Scientist: The target is a bacterial MerR family transcriptional regulator, with this sequence: MKIGRLSELTGLSIDTLRYYEKIGLIDPPYRAGGQRLYDPDAVRWIDFLKALKATGMSLEDMKRYALMRARGNATAANRRVMLEKQHATVLARMAELQACAALLEHKIANYHEIEAAHERADRKRTVK

The starting minibinder is: DDDLAGLSEEQKEVAEKVMAIAERPLRKIRKLAARSPASEEILEIARKSRRRVIKIIKAFLLTD

Computed backbone of the complex, before any changes:
């Protein structure tokens, strides 16, 4: 498929796709009639790369994963360890976000109490 | 121990509740570490996260 169709199917810009090719995240296209043609399997691979990026994996680590994967099953254990470290990183971010969410709830409840106390003081002045 | 230094007793109670919430995914990390060849690196991820959680707690509780 042409790069424009690949961009459409993956949601990545043409510039991003060319960059991924340049740094070795995706295989170079073959040429036919002066056109760059990408293997349809590139869509599935790019969707996986997008998922890895969504975990917060660095581009450097994604390149290392891609290089190891291209070498086949001999790197399976090393690839697993990389994903274990990434899993721990995602869990650490979840801990921080869960703390943030609980603290926001607490702070919002405190503002409701501040507002209620201010409203009670205003009513007391008005009645008297 | 001194992680919660500077907080009132009421604020420490809130901080402990928030830490208990954060402890669930942190325990998962420690469990993952126990089965991984990268155990020490994974445990350090958990330790760094716990320190960041404490900083976040203090920032929220000590600011009006």
């Amino acid at each position: 498929m042409k790069i424009g169709r690949l961009s459409e199917l993956t949601g990545l810009s043409i510039d991003t796709l060319r960059y991924y090719e340049k740094i070795g995240l995706i295989d170079p296209p073959y040429r036919a009639g002066g056109q760059r043609l990408y293997d349809p399997d590139a869509v599935r691979w790019i969707d996986f790369l997008k998922a890895l990026k969504a975990t917060g994996m660095s581009l450097e680590d994604m390149k290392r994963y891609a290089l190891m994967r291209a070498r086949g099953n001999a790197t399976a254990a090393n690839r697993r360890v990389m994903l274990e470290k990434q899993h721990a990183t995602v869990l650490a971010r979840m801990a921080e976000l869960q703390a943030c969410a609980a603290l926001l709830e607490h702070k919002i409840a405190n503002y409701h109490e501040i507002e209620a106390a201010h409203e009670r003081a205003d009513r007391k002045r008005t009645v008297k | 121990d001194d992680d919660l230094a500077g907080l009132s007793e009421e604020q420490k109670e809130v901080a402990e509740k928030v830490m208990a919430i954060a402890e669930r995914p942190l325990r998962k990390i420690r469990k993952l570490a126990a089965r991984s060849p990268a155990s020490e690196e994974i445990l350090e991820i958990a330790r760094k996260s716990r320190r960041r959680v404490i900083k976040i707690i203090k920032a929220f509780l000590l600011t009006d």

All structures here are computed, as is every verdict on whether a change strengthens, weakens or maintains binding.

What happens with P25F in the binder's first helix, together with I42Y in its second?

Colleague: Predicted affinity falls sharply, so the starting design remains the baseline. Binder Pro25 rests against target Leu91, Met94 and Ala95, and binder Ile42 against target Glu84, Lys85 and Ala88. The variant cannot be placed reliably on the target. Aromatic rings may be too bulky here, but neither change can be blamed individually.

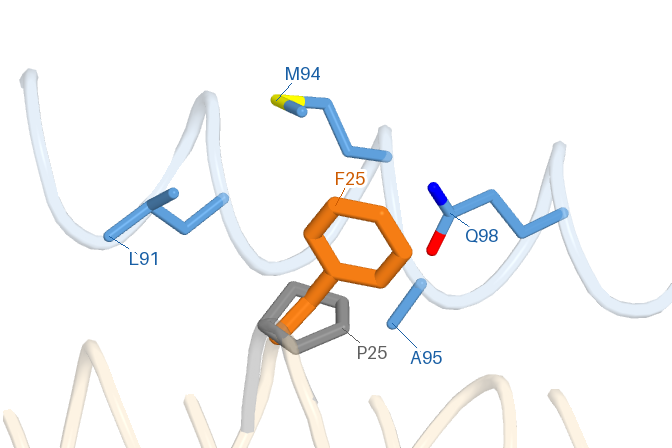
P25F is overlaid on the earlier design's pose near target Leu91, Met94, Ala95 and Gln98, with the old side chain gray, the new one orange and target residues blue. The close-ups each come from a single predicted structure, whose polar contacts are dashed; only those that persist from model to model count as bonds in the text.

Scientist: What about I29L, in the first helix?

Colleague: It is inferior by the score and is dropped. Binder Ile29 fits against target Ala88, Leu91 and Ala92, whereas the leucine variant has no dependable binding arrangement. The two side chains are equal in size but branch differently, which suggests that shape matters on this nonpolar patch.

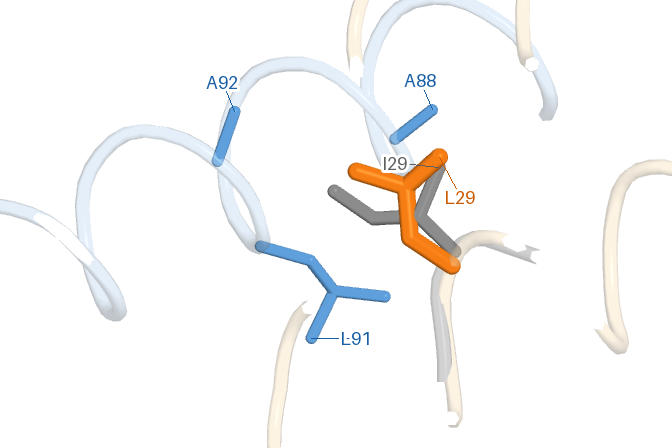
I29L is shown with target Ala88, Leu91 and Ala92.

Scientist: How does T63H fare, in the binder's C-terminal tail?

Colleague: Predicted affinity rises, and this variant becomes the baseline. The backbone of binder Thr63 hydrogen-bonds to target Lys107, while His63 only grazes that lysine, which hardly explains a gain. However, neighboring binder Asp64 forms a salt bridge with Lys107 in the new baseline, so the tail may settle more favorably.

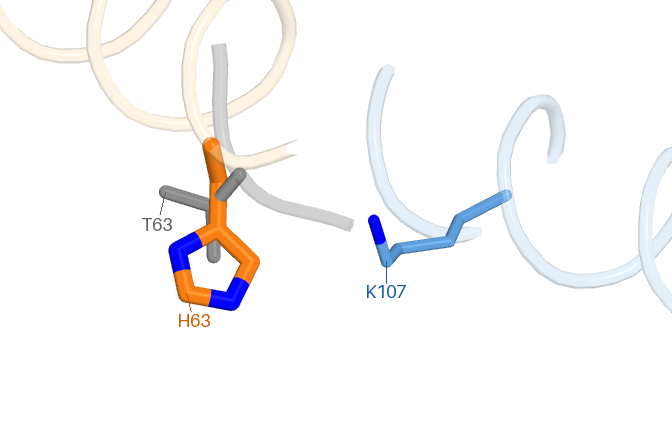
T63H is shown beside target Lys107.

Scientist: And L26Y, in the first helix?

Colleague: Predicted affinity is essentially unchanged, and the baseline keeps Leu26. Either side chain lies against target Ala95. Elsewhere, binder Val53 gains contact with target Ala99, while binder Arg52 loses its packing against target Glu96. There seems to be room for a ring at position 26, but no evident reward.

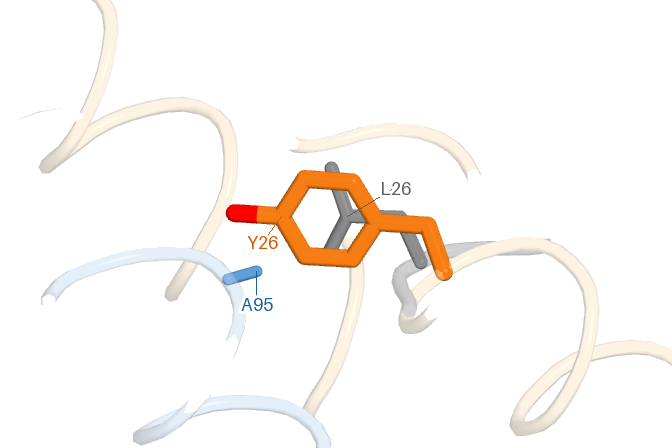
L26Y is shown next to target Ala95.

Scientist: What does I45L do in the second helix?

Colleague: Predicted affinity falls, so Ile45 stays. Both residues touch target Ala88, and the variant even adds contact between binder Val53 and target Ala99. The contacts do not account for the decline.

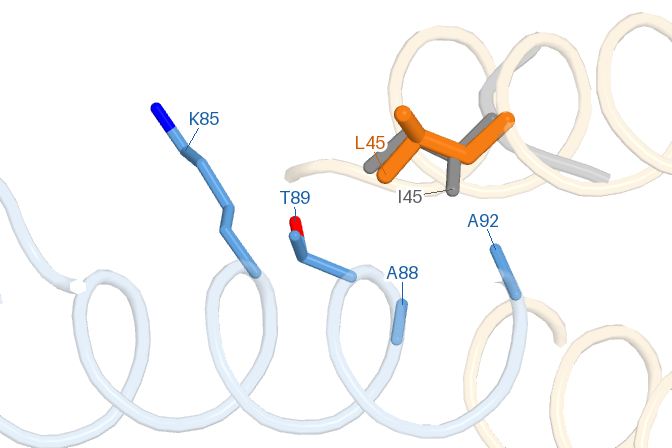
I45L is shown with target Lys85, Ala88, Thr89 and Ala92.

Scientist: Back in the first helix, how does P25L compare?

Colleague: By the score it is inferior, and Pro25 is retained. Leucine keeps the contacts with target Met94 and Ala95 but trades target Leu91 for Gln98. Exchanging a hydrophobic partner for a polar one may be the cost. A preference for compact proline would also fit the earlier variant containing P25F.

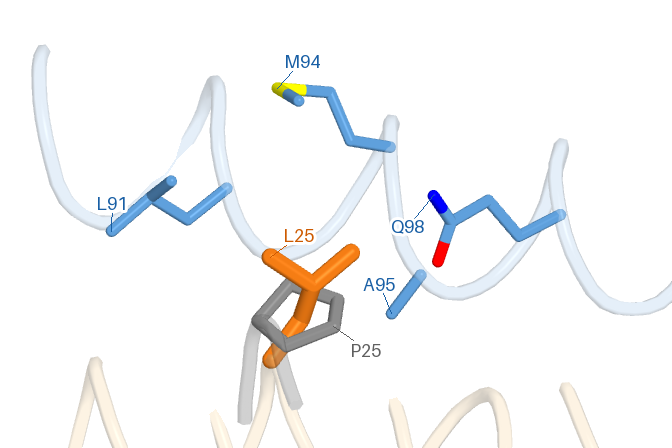
P25L is shown among target Leu91, Met94, Ala95 and Gln98.

Scientist: Suppose R52E in the second helix is combined with D64K in the tail?

Colleague: Predicted affinity falls steeply, and neither change is kept. In the baseline, binder Arg52 forms a salt bridge with target Glu96, and binder Asp64 with target Lys107. The variant has no trustworthy modelled pose. Each reversal would put like charges together, so repulsion is a plausible cause, though their shares cannot be separated.

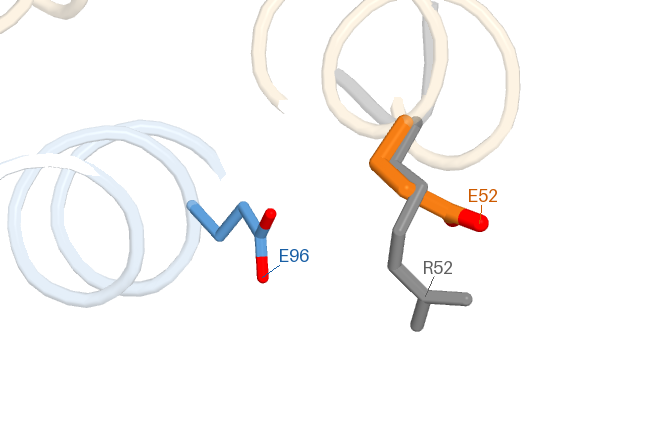
R52E is shown beside target Glu96.

Scientist: What comes of S36D, in the loop between the helices, with I45V in the second helix?

Colleague: The pair is far inferior by the score, leaving the baseline as it is. Binder Ser36 hydrogen-bonds to target Glu84, and binder Ile45 covers target Ala88; with both replaced, no convincing complex emerges. Aspartate might repel Glu84, and the shorter valine might cover Ala88 poorly. Either or both could be responsible.

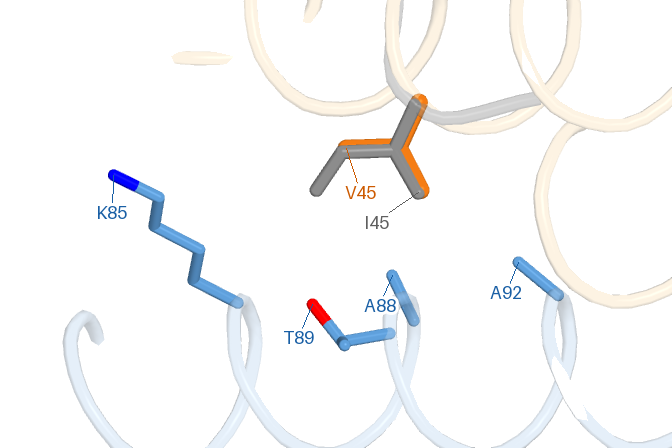
I45V is shown near target Lys85, Ala88, Thr89 and Ala92.

Scientist: How about H63E, in the tail?

Colleague: There is a large fall in predicted affinity, so His63 stays. The histidine makes only light contact with target Lys107, and the glutamate variant's placement is uncertain. One might expect glutamate to attract that lysine, so the contacts leave this unexplained. Perhaps another negative charge beside binder Asp64 unsettles the tail.

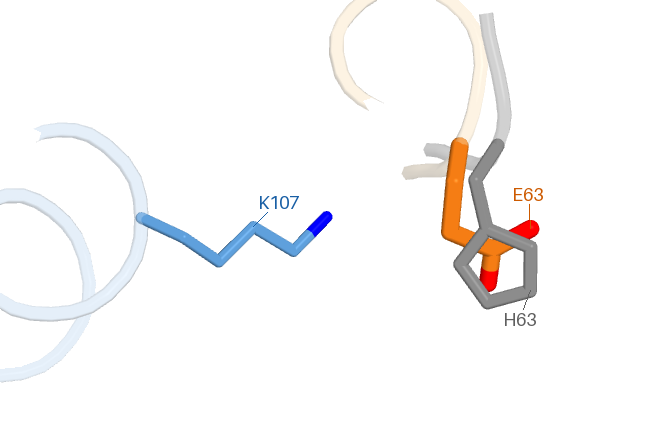
H63E is shown with target Lys107.

Scientist: What is the result of V18I, in the first helix?

Colleague: Predicted affinity falls, and the change is set aside. Binder Val18 sits against target Ala99 and Leu103. Isoleucine keeps both and reaches target Ala102 as well. Its extra carbon may crowd an already close fit; touching more residues need not mean fitting better.

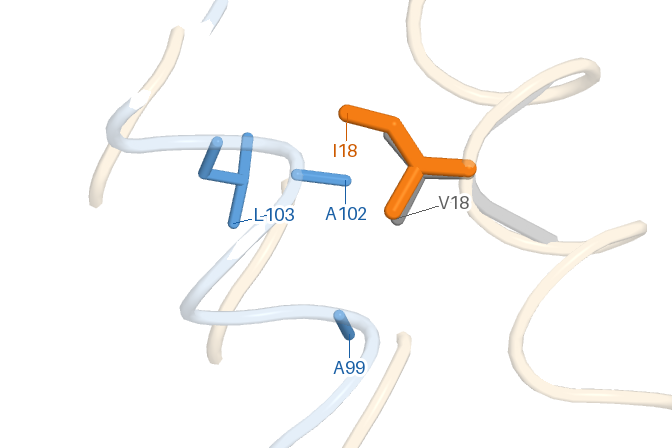
V18I is shown with target Ala99, Ala102 and Leu103.

Scientist: And F60L, near the end of the second helix?

Colleague: It is about level by the score, so the baseline keeps Phe60. The ring contacts target Leu103 and Leu104. Leucine holds on to Leu103, loses Leu104 and makes a backbone hydrogen bond to target Lys107. Binder Val53 and Ile57 also pick up target Ala99 and Leu103, respectively. These gains may offset the loss, and the ring appears dispensable.

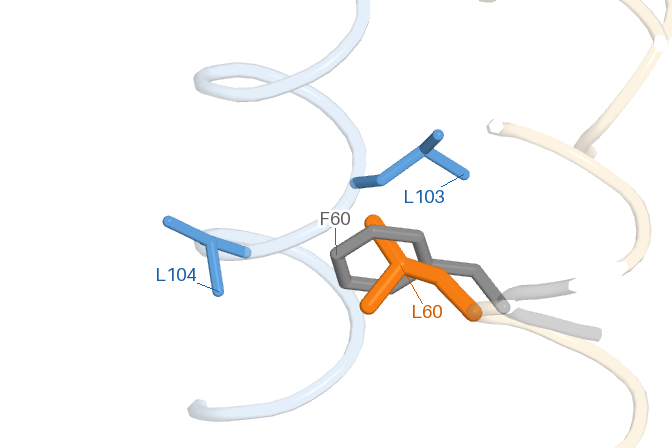
F60L is shown beside target Leu103 and Leu104.

Scientist: One turn earlier in that helix, what does I56R do?

Colleague: This variant is superior by the score and becomes the baseline, carrying T63H with it. Arginine lies against target Cys100, as isoleucine does, while binder Val53 gains target Ala99 and binder Ile57 gains target Leu103. Arginine's long stem can preserve nonpolar packing, and its positive tip may suit the nearby target Glu96.

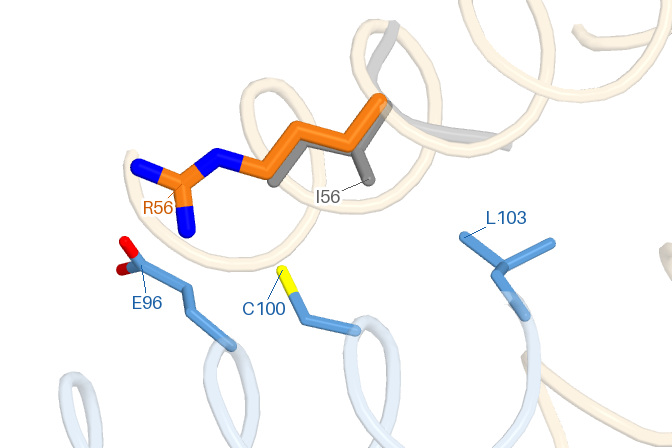
I56R is shown with target Glu96, Cys100 and Leu103.

Scientist: What happens with R27K, in the first helix?

Colleague: Predicted affinity holds roughly steady, and Arg27 stays. Neither residue makes lasting contact with the target. Swapping one positive side chain for another away from the interface would be expected to matter little.

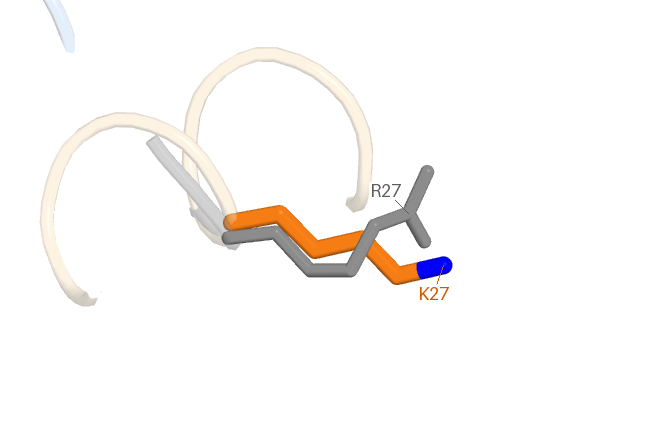
R27K is shown with no target residue close enough to draw.

Scientist: How does S49N in the second helix fare alongside D64K in the tail?

Colleague: Predicted affinity falls, and both are discarded. Like serine, binder Asn49 touches target Ala92 and hydrogen-bonds to its backbone, but it lacks serine's hydrogen bond to target Glu96. Binder Lys64 merely brushes target Lys107, where Asp64 makes a salt bridge. Binder Pro25 also loses target Met94, and binder Val53 loses target Ala99. The missing polar interactions are a likely cause, but neither change is isolated.

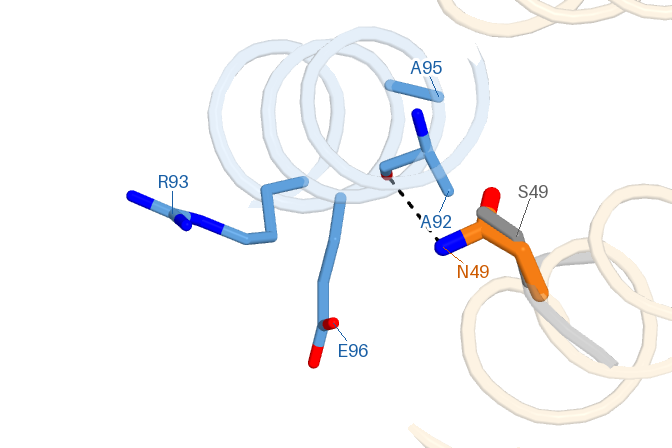
S49N is shown among target Ala92, Arg93, Ala95 and Glu96.

Scientist: What about E41Y with F60S, at opposite ends of the second helix?

Colleague: Predicted affinity rises, and both join the baseline. Binder Tyr41 still leans on target Lys85, although the glutamate's salt bridge to it is gone. Binder Ser60 keeps target Leu103 but gives up Leu104. A tyrosine ring can pair well with a lysine side chain, yet the contacts show no obvious gain, and neither change can take the credit alone.

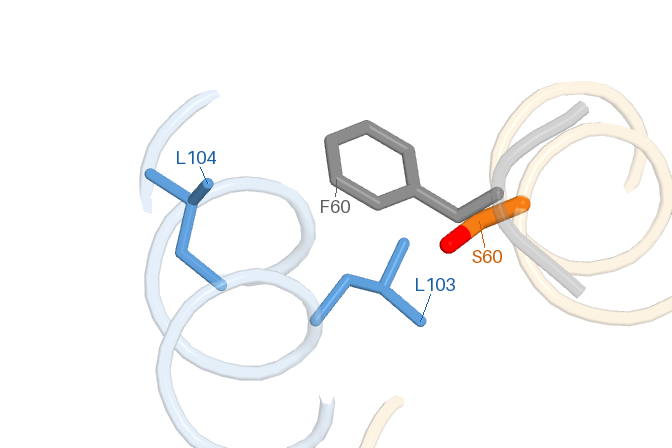
F60S is shown near target Leu103 and Leu104.

Scientist: And V53W, in the middle of the second helix?

Colleague: By the score it is far inferior, so Val53 stays. Valine contacts target Glu96 and Ala99; tryptophan adds Ala95, and binder Ser60 gains a hydrogen bond to target Lys107. However, binder Pro25, Arg52 and Arg56 lose their packing against target Leu91, Glu96 and Cys100, respectively. The large ring probably wedges the surfaces apart.

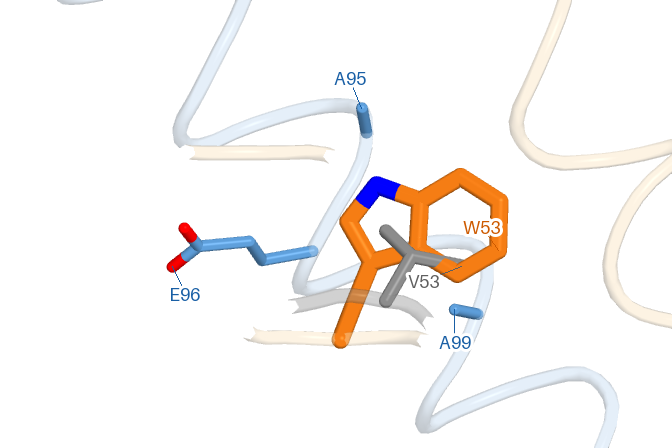
V53W is shown with target Ala95, Glu96 and Ala99.

Scientist: Which design is best overall?

Colleague: The one carrying E41Y, I56R, F60S and T63H. It is far superior to the start by the score, and its interface is predicted with confidence. Its sequence is: DDDLAGLSEEQKEVAEKVMAIAERPLRKIRKLAARSPASEYILEIARKSRRRVIKRIKASLLHD

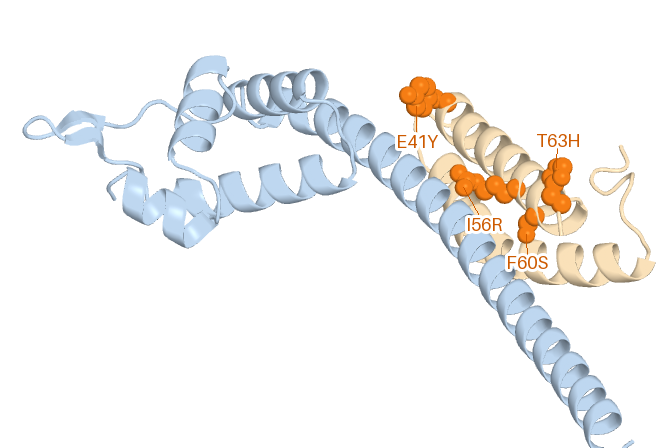
The whole final complex is shown with the target pale blue, the binder pale orange and the side chains that differ from the start as orange spheres.

Scientist: So what does this target want from a binder?

Colleague: The predictions favor two helices fitted closely along the target's alanine-rich helical stretch from Val81 to Lys107. Binder Val18, Pro25, Ile29, Ile42, Ile45 and Val53 supply nonpolar side chains around target Ala88, Leu91, Ala92, Ala95, Ala99 and Leu103. Exact shape seems important, since even conservative changes at 18, 29 and 45 lower predicted affinity.

Around that core, they favor complementary polar partners. Binder Ser36 hydrogen-bonds to target Glu84, and binder Ser49 to target Glu96 and the Ala92 backbone. In the final model, binder Arg52 and Arg56 both form salt bridges with Glu96, while binder Asp64 meets target Lys107 through a backbone hydrogen bond. Histidine is the preferred residue among those tried at binder position 63, and tyrosine at 41 with serine at 60 is favored as a pair.

Binder positions 26, 27 and 60 show some tolerance. The predictions argue against extra bulk at 25 and 53, against glutamate at 63 and, on the evidence of paired changes, against placing like charges opposite target Glu84, Glu96 or Lys107.